The target was an ArsR family transcriptional regulator from Streptomyces.

Target sequence: MNREGPVVLVDGEGVPVPEPLGKLIGFARARILILLDTPRSTSDLVALGGQALGSVGNHLKVLRDACLVERQRVGRSVLYRRTDVGEIIVKASER

Starting antibody Fv, numbered sequentially along each chain: VH: QVQLVESGAEVKKPGSSVKVSCKASGGTFSKYDFSWVRQAPGRGLEWMGRFFPPDDDTNYAQNFPGRVTITADKSTSTVYMELRSLTSDDTAVYYCAREYNIDGLDVWGQGTMVTVSS VL: AIRMTQSPSTLSASVGDRVTITCRASQTVLFDLAWYQQKPGKAPKLLIYDADNLASGVPSRFSGSGSGTEFTLTISSLQPDDFATYYCQQEGEDSQYTFGQGTRLEIK

Modelled complex:
Amino acid sequence: MNREGPVVLVDGEGVPVPEPLGKLIGFARARILILLDTPRSTSDLVALGGQALGSVGNHLKVLRDACLVERQRVGRSVLYRRTDVGEIIVKASER
Amino acid sequence: QVQLVESGAEVKKPGSSVKVSCKASGGTFSKYDFSWVRQAPGRGLEWMGRFFPPDDDTNYAQNFPGRVTITADKSTSTVYMELRSLTSDDTAVYYCAREYNIDGLDVWGQGTMVTVSS
Amino acid sequence: AIRMTQSPSTLSASVGDRVTITCRASQTVLFDLAWYQQKPGKAPKLLIYDADNLASGVPSRFSGSGSGTEFTLTISSLQPDDFATYYCQQEGEDSQYTFGQGTRLEIK
Repeated sequence: MNREGPVVLVDGEGVPVPEPLGKLIGFARARILILLDTPRSTSDLVALGGQALGSVGNHLKVLRDACLVERQRVGRSVLYRRTDVGEIIVKASER
Repeated sequence: QVQLVESGAEVKKPGSSVKVSCKASGGTFSKYDFSWVRQAPGRGLEWMGRFFPPDDDTNYAQNFPGRVTITADKSTSTVYMELRSLTSDDTAVYYCAREYNIDGLDVWGQGTMVTVSS
Repeated sequence: AIRMTQSPSTLSASVGDRVTITCRASQTVLFDLAWYQQKPGKAPKLLIYDADNLASGVPSRFSGSGSGTEFTLTISSLQPDDFATYYCQQEGEDSQYTFGQGTRLEIK
């Protein structure tokens, strides 16, 4: 169950989310955290995950306040990425 | 202990240029973005642009097309703002300010008064 | 560029009052909104970043809220030190910063 657990399709977009992670923090928010295996802008997250900009913004705010995600300006873009704690939670959920 | 210290007040004639310096101390210079913000007497705050030490890059406010140049000297932890083609409308206090990862401008210089008069 | 409009432009209040200042953005800025306090002759001081995060050293009577296009700064019980001008500022993803026009908070 927890070793590379079965992928649960998130509403409408097919981004794989470990079931334990989705149950822990909500599937829409978990999808964003999964997509942040690579640093991405808010626009990238909208395009890849299919959630509306406002929804992506809300989830990123919660994840940042919980210290699971951080952001950094790179040129004219703002890129979001997992913190070390965020990486640990994702890895633990894939077991 | 973090401080931003700006250069002294200046009086300039229309058509000339001004260059204001901002020396940062008490922190790692390359961790922060630096902005220039001005305030005309009795008026609000106006962002002019920003310098990104990690990438040596700049971003300018759209309302100063071609008039502002922001540079830095990393070896002295100093940021500069040059404003060209001055008019009396450029009379203002010029602040430098820093931020960490878009978490607001948390440290400000004392401000540099620039007066443009004929 | 994103326009930021504060209301009211001037607010008169007494010590102990609950005070609310609003800021509207012409398009969504998500949570990328900061609040500053400025006293005459002084540089601005950061109060709130990221819409609702209290900056270091700022008294807990200050709070921020909102998202998208509408934001508020609240002072729960006004103190003498709080009479100042307040500015909101958007920190949009395209790296353009815009300040509101300011709200002057005066003693009644």

All structures and binding effects described here were computed rather than measured.

The predicted effect of light-chain S95L on binding was positive. In CDR-L3, Ser95 had only grazed target Arg73 and Arg76, whereas leucine packed against Arg76, probably exploiting the nonpolar stretch of the arginine side chain. This mutant became the parent.

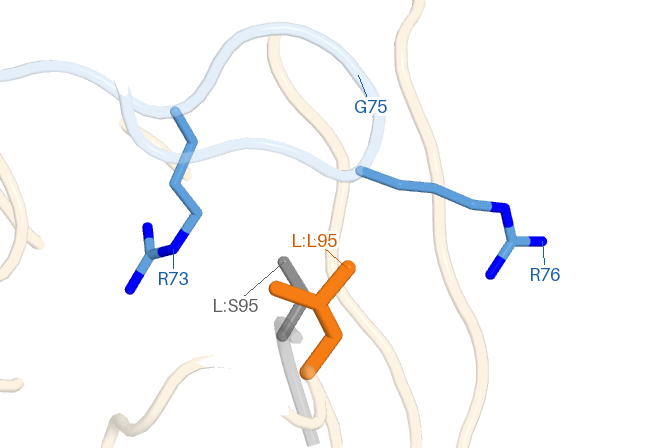
Light-chain S95L beside target Arg73, Gly75 and Arg76, with the old side chain in gray, the new one in orange and target residues in blue. The close-ups each come from a single predicted structure, whose polar contacts are dashed; some don't hold up in repeat predictions, and the text doesn't count them.

With light-chain F31E, D50W and Y97W, affinity was predicted to fall sharply. Light-chain Phe31 had rested on target Gly57, Asn58 and Lys61, Asp50 had formed salt bridges with target Lys61, Arg64 and Arg71, and Tyr97 had hydrogen-bonded to target Arg73. The mutant could not be placed reliably, so the cause was unresolved, and the parent was retained.

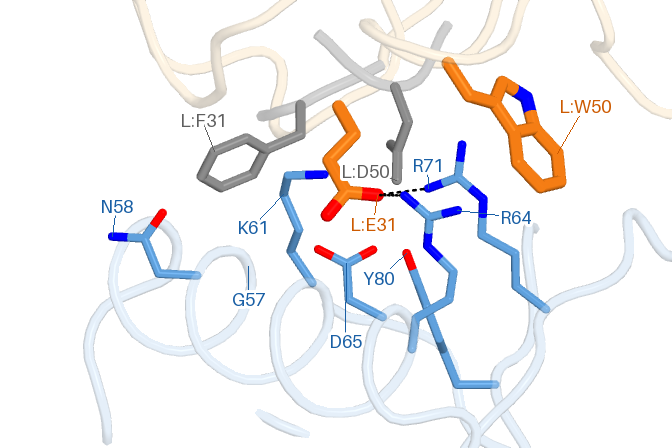
Light-chain F31E and D50W near target Gly57, Asn58, Lys61, Arg64 and Arg71.

The computed affinity conferred by heavy-chain R50K and N101D with light-chain L30F trailed that of the parent by a wide margin. In the parent, heavy-chain Arg50 lay against target Arg73, heavy-chain Asn101 hydrogen-bonded to the target Arg71 backbone, and light-chain Leu30 packed against target Leu53. No dependable binding geometry emerged to show which change mattered, and all three were discarded.

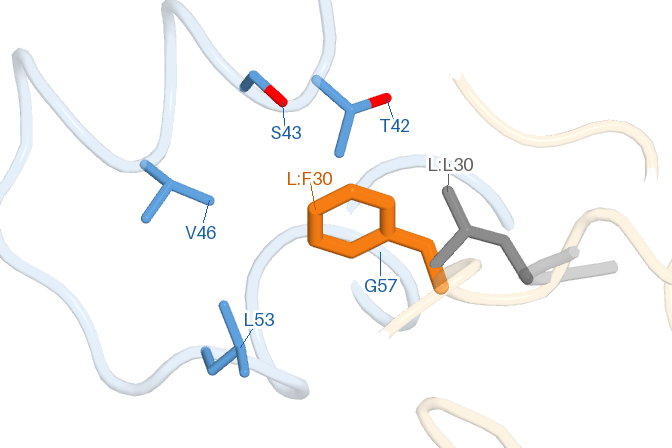
Light-chain L30F near target Thr42, Val46, Leu53 and Gly57.

When heavy-chain N101Q and light-chain F31Y and E91L were introduced, the prediction was tighter binding. The longer heavy-chain Gln101 reached target Glu70 and hydrogen-bonded to target Arg71 through its own backbone. Light-chain Tyr31 preserved the ring packing on target Gly57, Asn58 and Lys61 and added a hydrogen bond to Asn58. Light-chain Leu91 made no persistent contact, where glutamate had brushed target Arg73. The added hydrogen bonds may have helped, and the three substitutions were carried forward together.

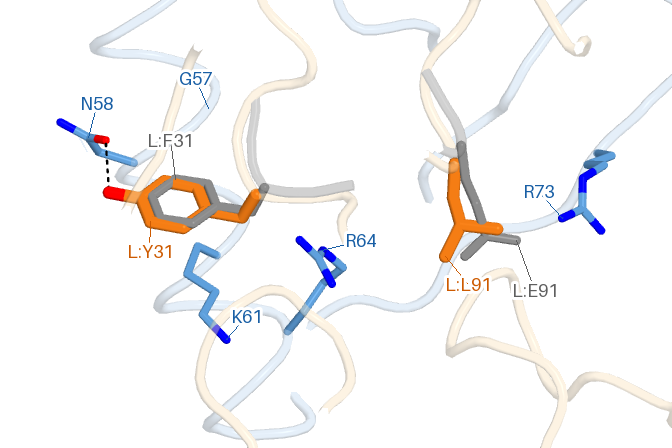
Light-chain F31Y and E91L with target Gly57, Asn58, Lys61 and Arg73.

The modelled effect of light-chain D52L, N53Y and Y97R was negative. These removed, respectively, a salt bridge to target Lys61, a hydrogen bond to target Asp65, and both packing and a hydrogen bond at target Arg73. The antibody shifted, and heavy-chain Asp33 lost its salt bridge to target Arg73. New contacts from heavy-chain Gln101 and Ile102 apparently did not compensate, and the parent stood.

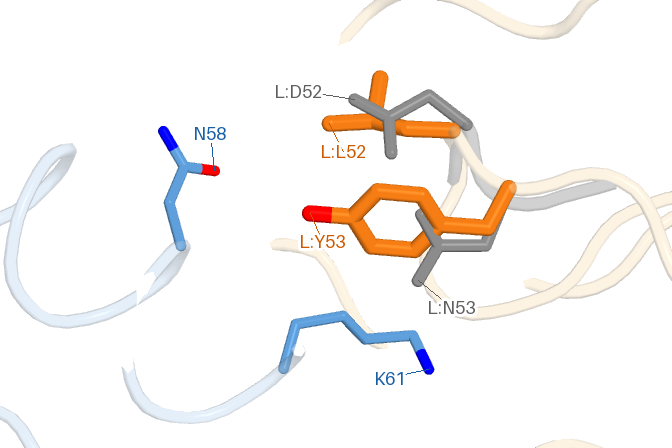
Light-chain N53Y and D52L near target Asn58 and Lys61, with the old binder superimposed on the new pose.

For a binder carrying heavy-chain I102F and D103V with light-chain Y97R, affinity was expected to drop steeply. Heavy-chain Phe102 kept the backbone hydrogen bond to target Arg71 but traded packing on target Val78 for Gln72, while heavy-chain Val103 lost the aspartate's glancing contact with Arg71. Light-chain Arg97 replaced a hydrogen-bonding ring with a positive charge beside target Arg73, a plausible source of repulsion. The mutant was set aside.

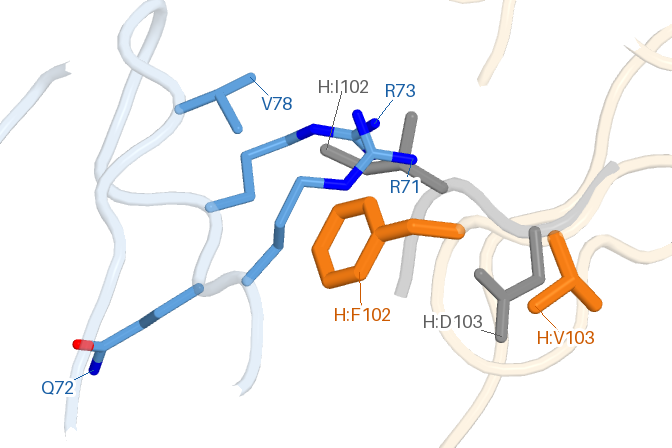
Heavy-chain I102F and D103V with target Arg71, Gln72, Arg73 and Val78.

The predicted affinity conferred by heavy-chain D55Y and light-chain D32L exceeded that of the parent. Heavy-chain Tyr55 just reached target Val74, where aspartate had made no lasting contact. Light-chain Leu32 gave up a salt bridge to target Arg71 and only skimmed Arg71 and Tyr80. Elsewhere in the heavy chain, Asp33 and Glu99 lost their salt bridges to target Arg73, Arg50 no longer held its charge near Arg73, and Asp33 and Gln101 gained hydrogen bonds to target Gln72 and Arg64, respectively. These mixed changes offered no clear explanation. Both substitutions entered the parent.

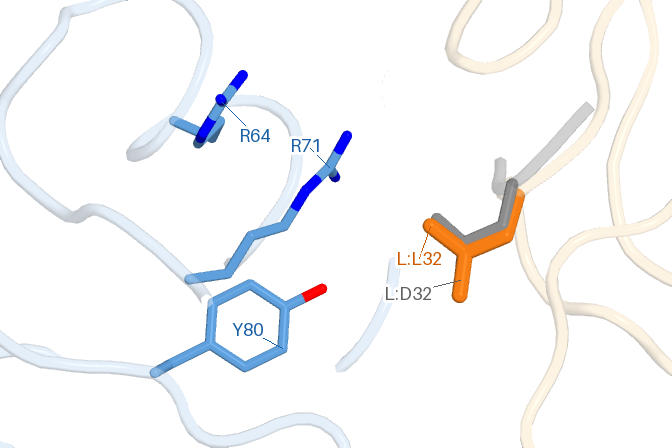
Light-chain D32L beside target Arg64, Arg71 and Tyr80.

On introducing light-chain N53H, much looser binding was predicted. In CDR-L2, Asn53 had hydrogen-bonded to both target Lys61 and Asp65, which histidine scarcely contacted. A compact amide can accept a bond from lysine while donating one to aspartate, and the bulkier ring probably fitted this arrangement less well. Asparagine was retained.

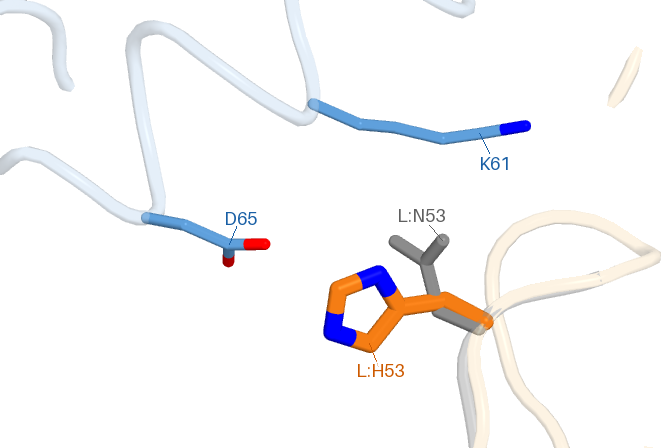
Light-chain N53H near target Lys61 and Asp65, with the old binder superimposed on the new pose.

The computed effect of heavy-chain R50S, Y100W and D103E was roughly neutral. Ser50 gave up packing on target Arg73, which heavy-chain Phe52 took up, and Trp100 remained as peripheral to target Arg64 as tyrosine had been. Asp103 had formed salt bridges with target Arg64 and Arg71, whereas glutamate paired with Arg64 alone and packed against it. Gains and losses may have balanced, and the parent was unchanged.

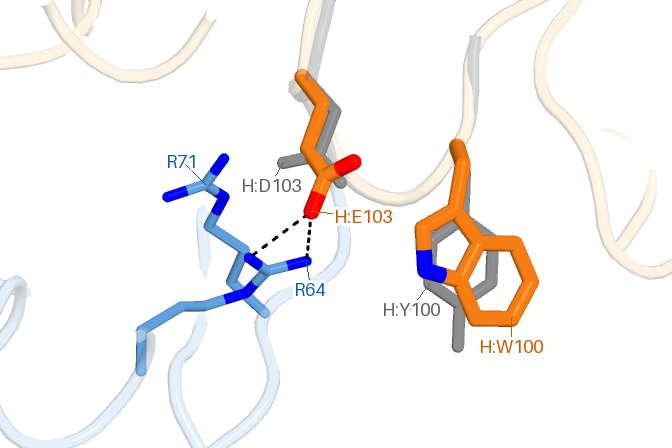
Heavy-chain D103E and Y100W near target Arg64 and Arg71.

With heavy-chain D103Y and light-chain Y31E and Y97Q, affinity was predicted to fall substantially. Heavy-chain Tyr103 lay against target Arg64 but could form neither salt bridge. Light-chain Glu31 kept packing on target Lys61 while losing the tyrosine's contact with Gly57 and its hydrogen bonds to Arg71 and Tyr80. Light-chain Gln97 touched target Arg73 without hydrogen-bonding. The accumulated polar losses were a likely cause, and the mutant was dropped.

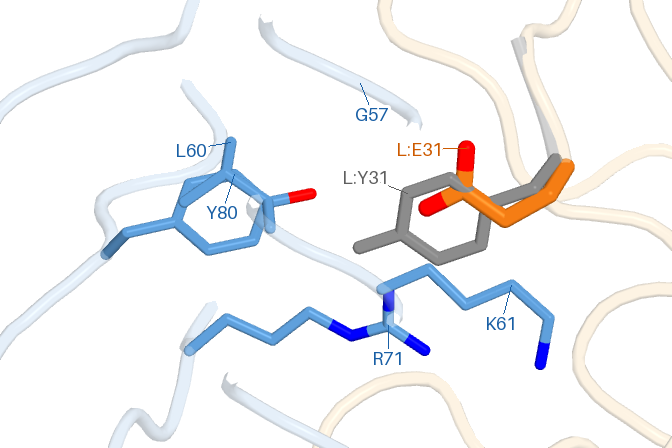
Light-chain Y31E with target Gly57, Leu60, Lys61, Arg71 and Tyr80.

The modelled affinity conferred by heavy-chain D33S with light-chain D52Q and E93I was far below that of the parent. Heavy-chain Ser33 lost the hydrogen bond to target Gln72, and light-chain Gln52 lost the salt bridge to target Lys61. Light-chain Ile93, like the glutamate before it, made only marginal contacts near target Arg73 and Arg76. Removing three acids opposite a basic surface plausibly weakened electrostatic attraction. None of the changes was kept.

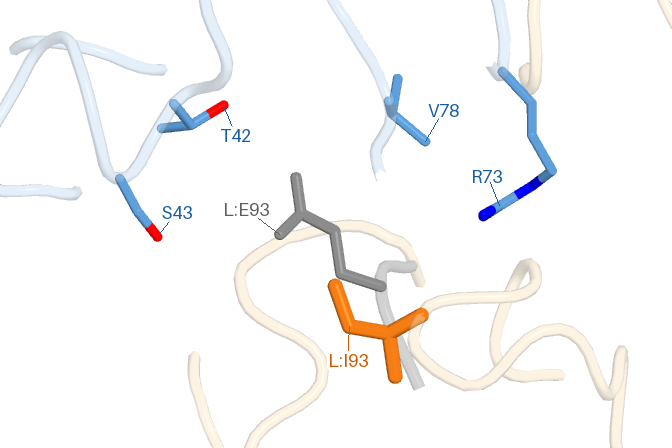
Light-chain E93I near target Thr42, Ser43, Arg73 and Val78.

When heavy-chain D103E was combined with light-chain N53H, the prediction was looser binding. Heavy-chain Glu103 again engaged target Arg64 but not Arg71. Light-chain His53 hydrogen-bonded to target Asp65 this time, but still missed the bond to Lys61. Given its effect alone, histidine was the likelier liability, and the parent stood.

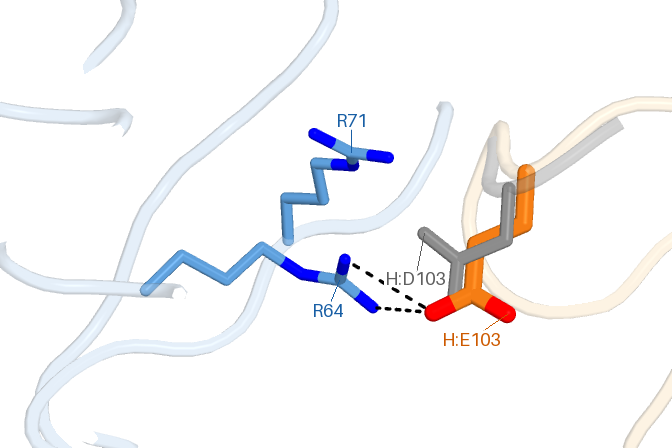
Heavy-chain D103E beside target Arg64 and Arg71.

The predicted effect of heavy-chain F52Q and Q101Y with light-chain D50Q was strongly negative. Heavy-chain Phe52 had packed against target Gln72, heavy-chain Gln101 had hydrogen-bonded to target Arg64 and Arg71, and light-chain Asp50 had formed a salt bridge with Arg71. The mutant's position on the target was too uncertain to assign new contacts, and it was not pursued.

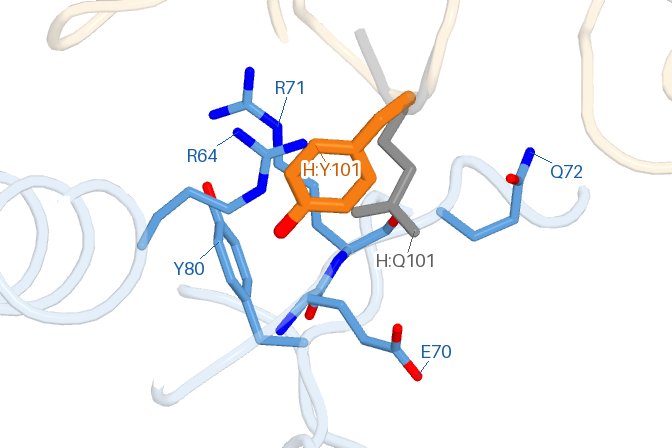
Heavy-chain Q101Y near target Arg64, Glu70, Arg71 and Gln72, with the mutant superimposed on the parent's pose.

For a binder carrying only heavy-chain D103E, affinity was expected to hold about steady. The longer acid retained the salt bridge to target Arg64, and its added packing there may have offset the lost bridge to target Arg71. The parent kept its aspartate.

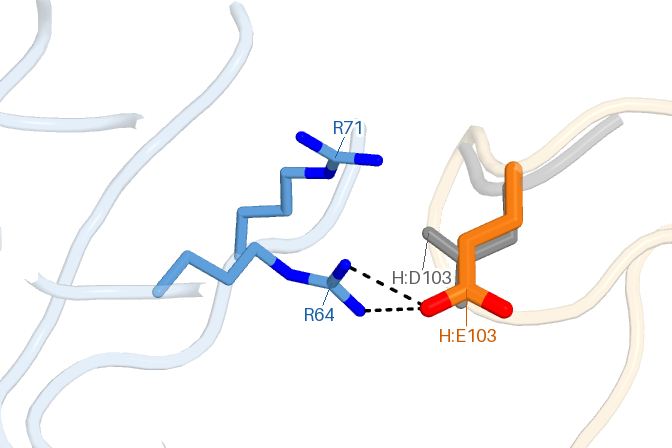
Heavy-chain D103E with target Arg64 and Arg71.

The computed affinity conferred by heavy-chain F52N and light-chain G92D fell well short of the parent's. Heavy-chain Asn52 packed against target Arg73 in place of Gln72, and light-chain Asp92 lost the glycine's backbone hydrogen bond to Arg73, perhaps because a side chain constrained the loop. Heavy-chain Asp33 regained its salt bridge to target Arg73, but hydrogen bonds to target Gln72, Gly75 and Arg64 disappeared. Neither substitution was adopted.

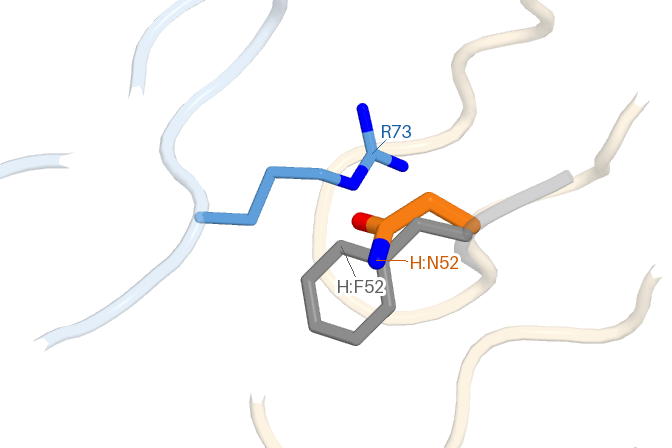
Heavy-chain F52N near target Arg73, with the old binder superimposed on the new pose.

On introducing heavy-chain T58S and D103E with light-chain Q96P, tighter binding was predicted. Heavy-chain Glu103 engaged target Arg64 as before, while heavy-chain position 58 and light-chain position 96 made no sustained contact before or after. Heavy-chain Asp57 and Ile102 gained packing on target Val74 and Gln72, respectively, although light-chain Asn53 lost its bond to target Lys61. Since D103E alone had been about neutral, the other substitutions may have acted indirectly through loop shape. All three were retained.

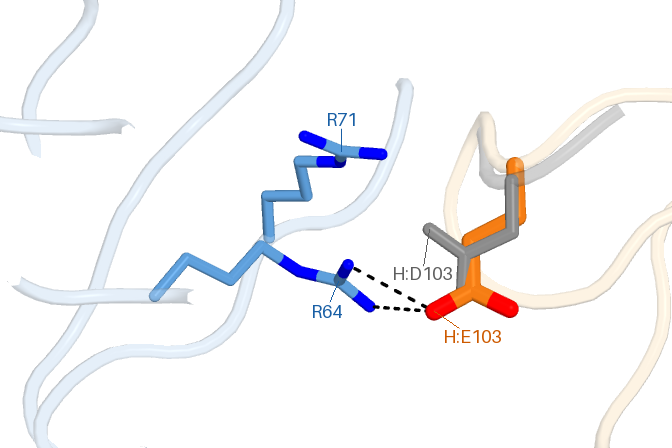
Heavy-chain D103E next to target Arg64 and Arg71.

This mutant was the best overall, with a confidently modelled interface and predicted binding far better than that of the starting antibody. It carried heavy-chain D55Y, T58S, N101Q and D103E and light-chain F31Y, D32L, E91L, S95L and Q96P.

Final sequence: VH: QVQLVESGAEVKKPGSSVKVSCKASGGTFSKYDFSWVRQAPGRGLEWMGRFFPPYDDSNYAQNFPGRVTITADKSTSTVYMELRSLTSDDTAVYYCAREYQIEGLDVWGQGTMVTVSS VL: AIRMTQSPSTLSASVGDRVTITCRASQTVLYLLAWYQQKPGKAPKLLIYDADNLASGVPSRFSGSGSGTEFTLTISSLQPDDFATYYCQQLGEDLPYTFGQGTRLEIK

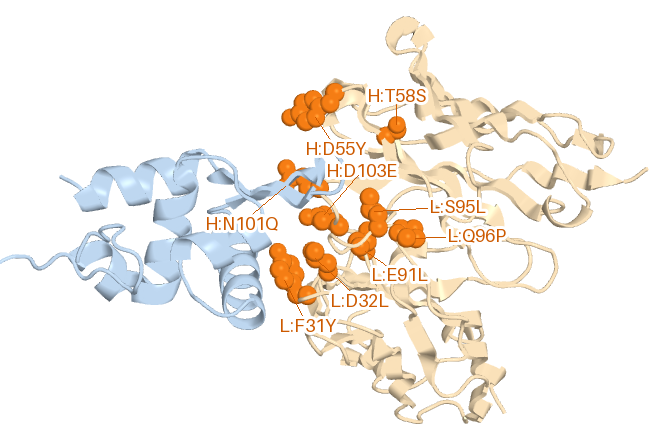
The final complex, with the target in pale blue, the binder in pale orange and side chains differing from the start as orange spheres.

Overall, the predictions favored a binder that gripped the target's Arg71–Arg73 strand and the adjacent helix bearing Lys61 and Arg64. At the strand, heavy-chain Gln101 and Ile102 and light-chain Leu91 and Gly92 supplied backbone hydrogen bonds, light-chain Tyr97 offered a ring and a hydrogen bond to target Arg73, and heavy-chain Asp33 and Phe52 met target Gln72. At the helix, the favored arrangement placed acids at light-chain positions 50 and 52 and heavy-chain position 103, with light-chain Tyr31 lying over target Gly57 and Lys61. Single substitutions supported leucine at light-chain position 95, asparagine over histidine at light-chain position 53, and either acid at heavy-chain position 103.

The predictions disfavored replacing the ring at light-chain position 31 with glutamate, removing the acids at light-chain positions 50 and 52, and replacing light-chain Tyr97 or heavy-chain Phe52, although these changes were tested only in combinations. Not every salt bridge appeared necessary, since the one from light-chain Asp32 was lost in a mutant predicted to bind more tightly.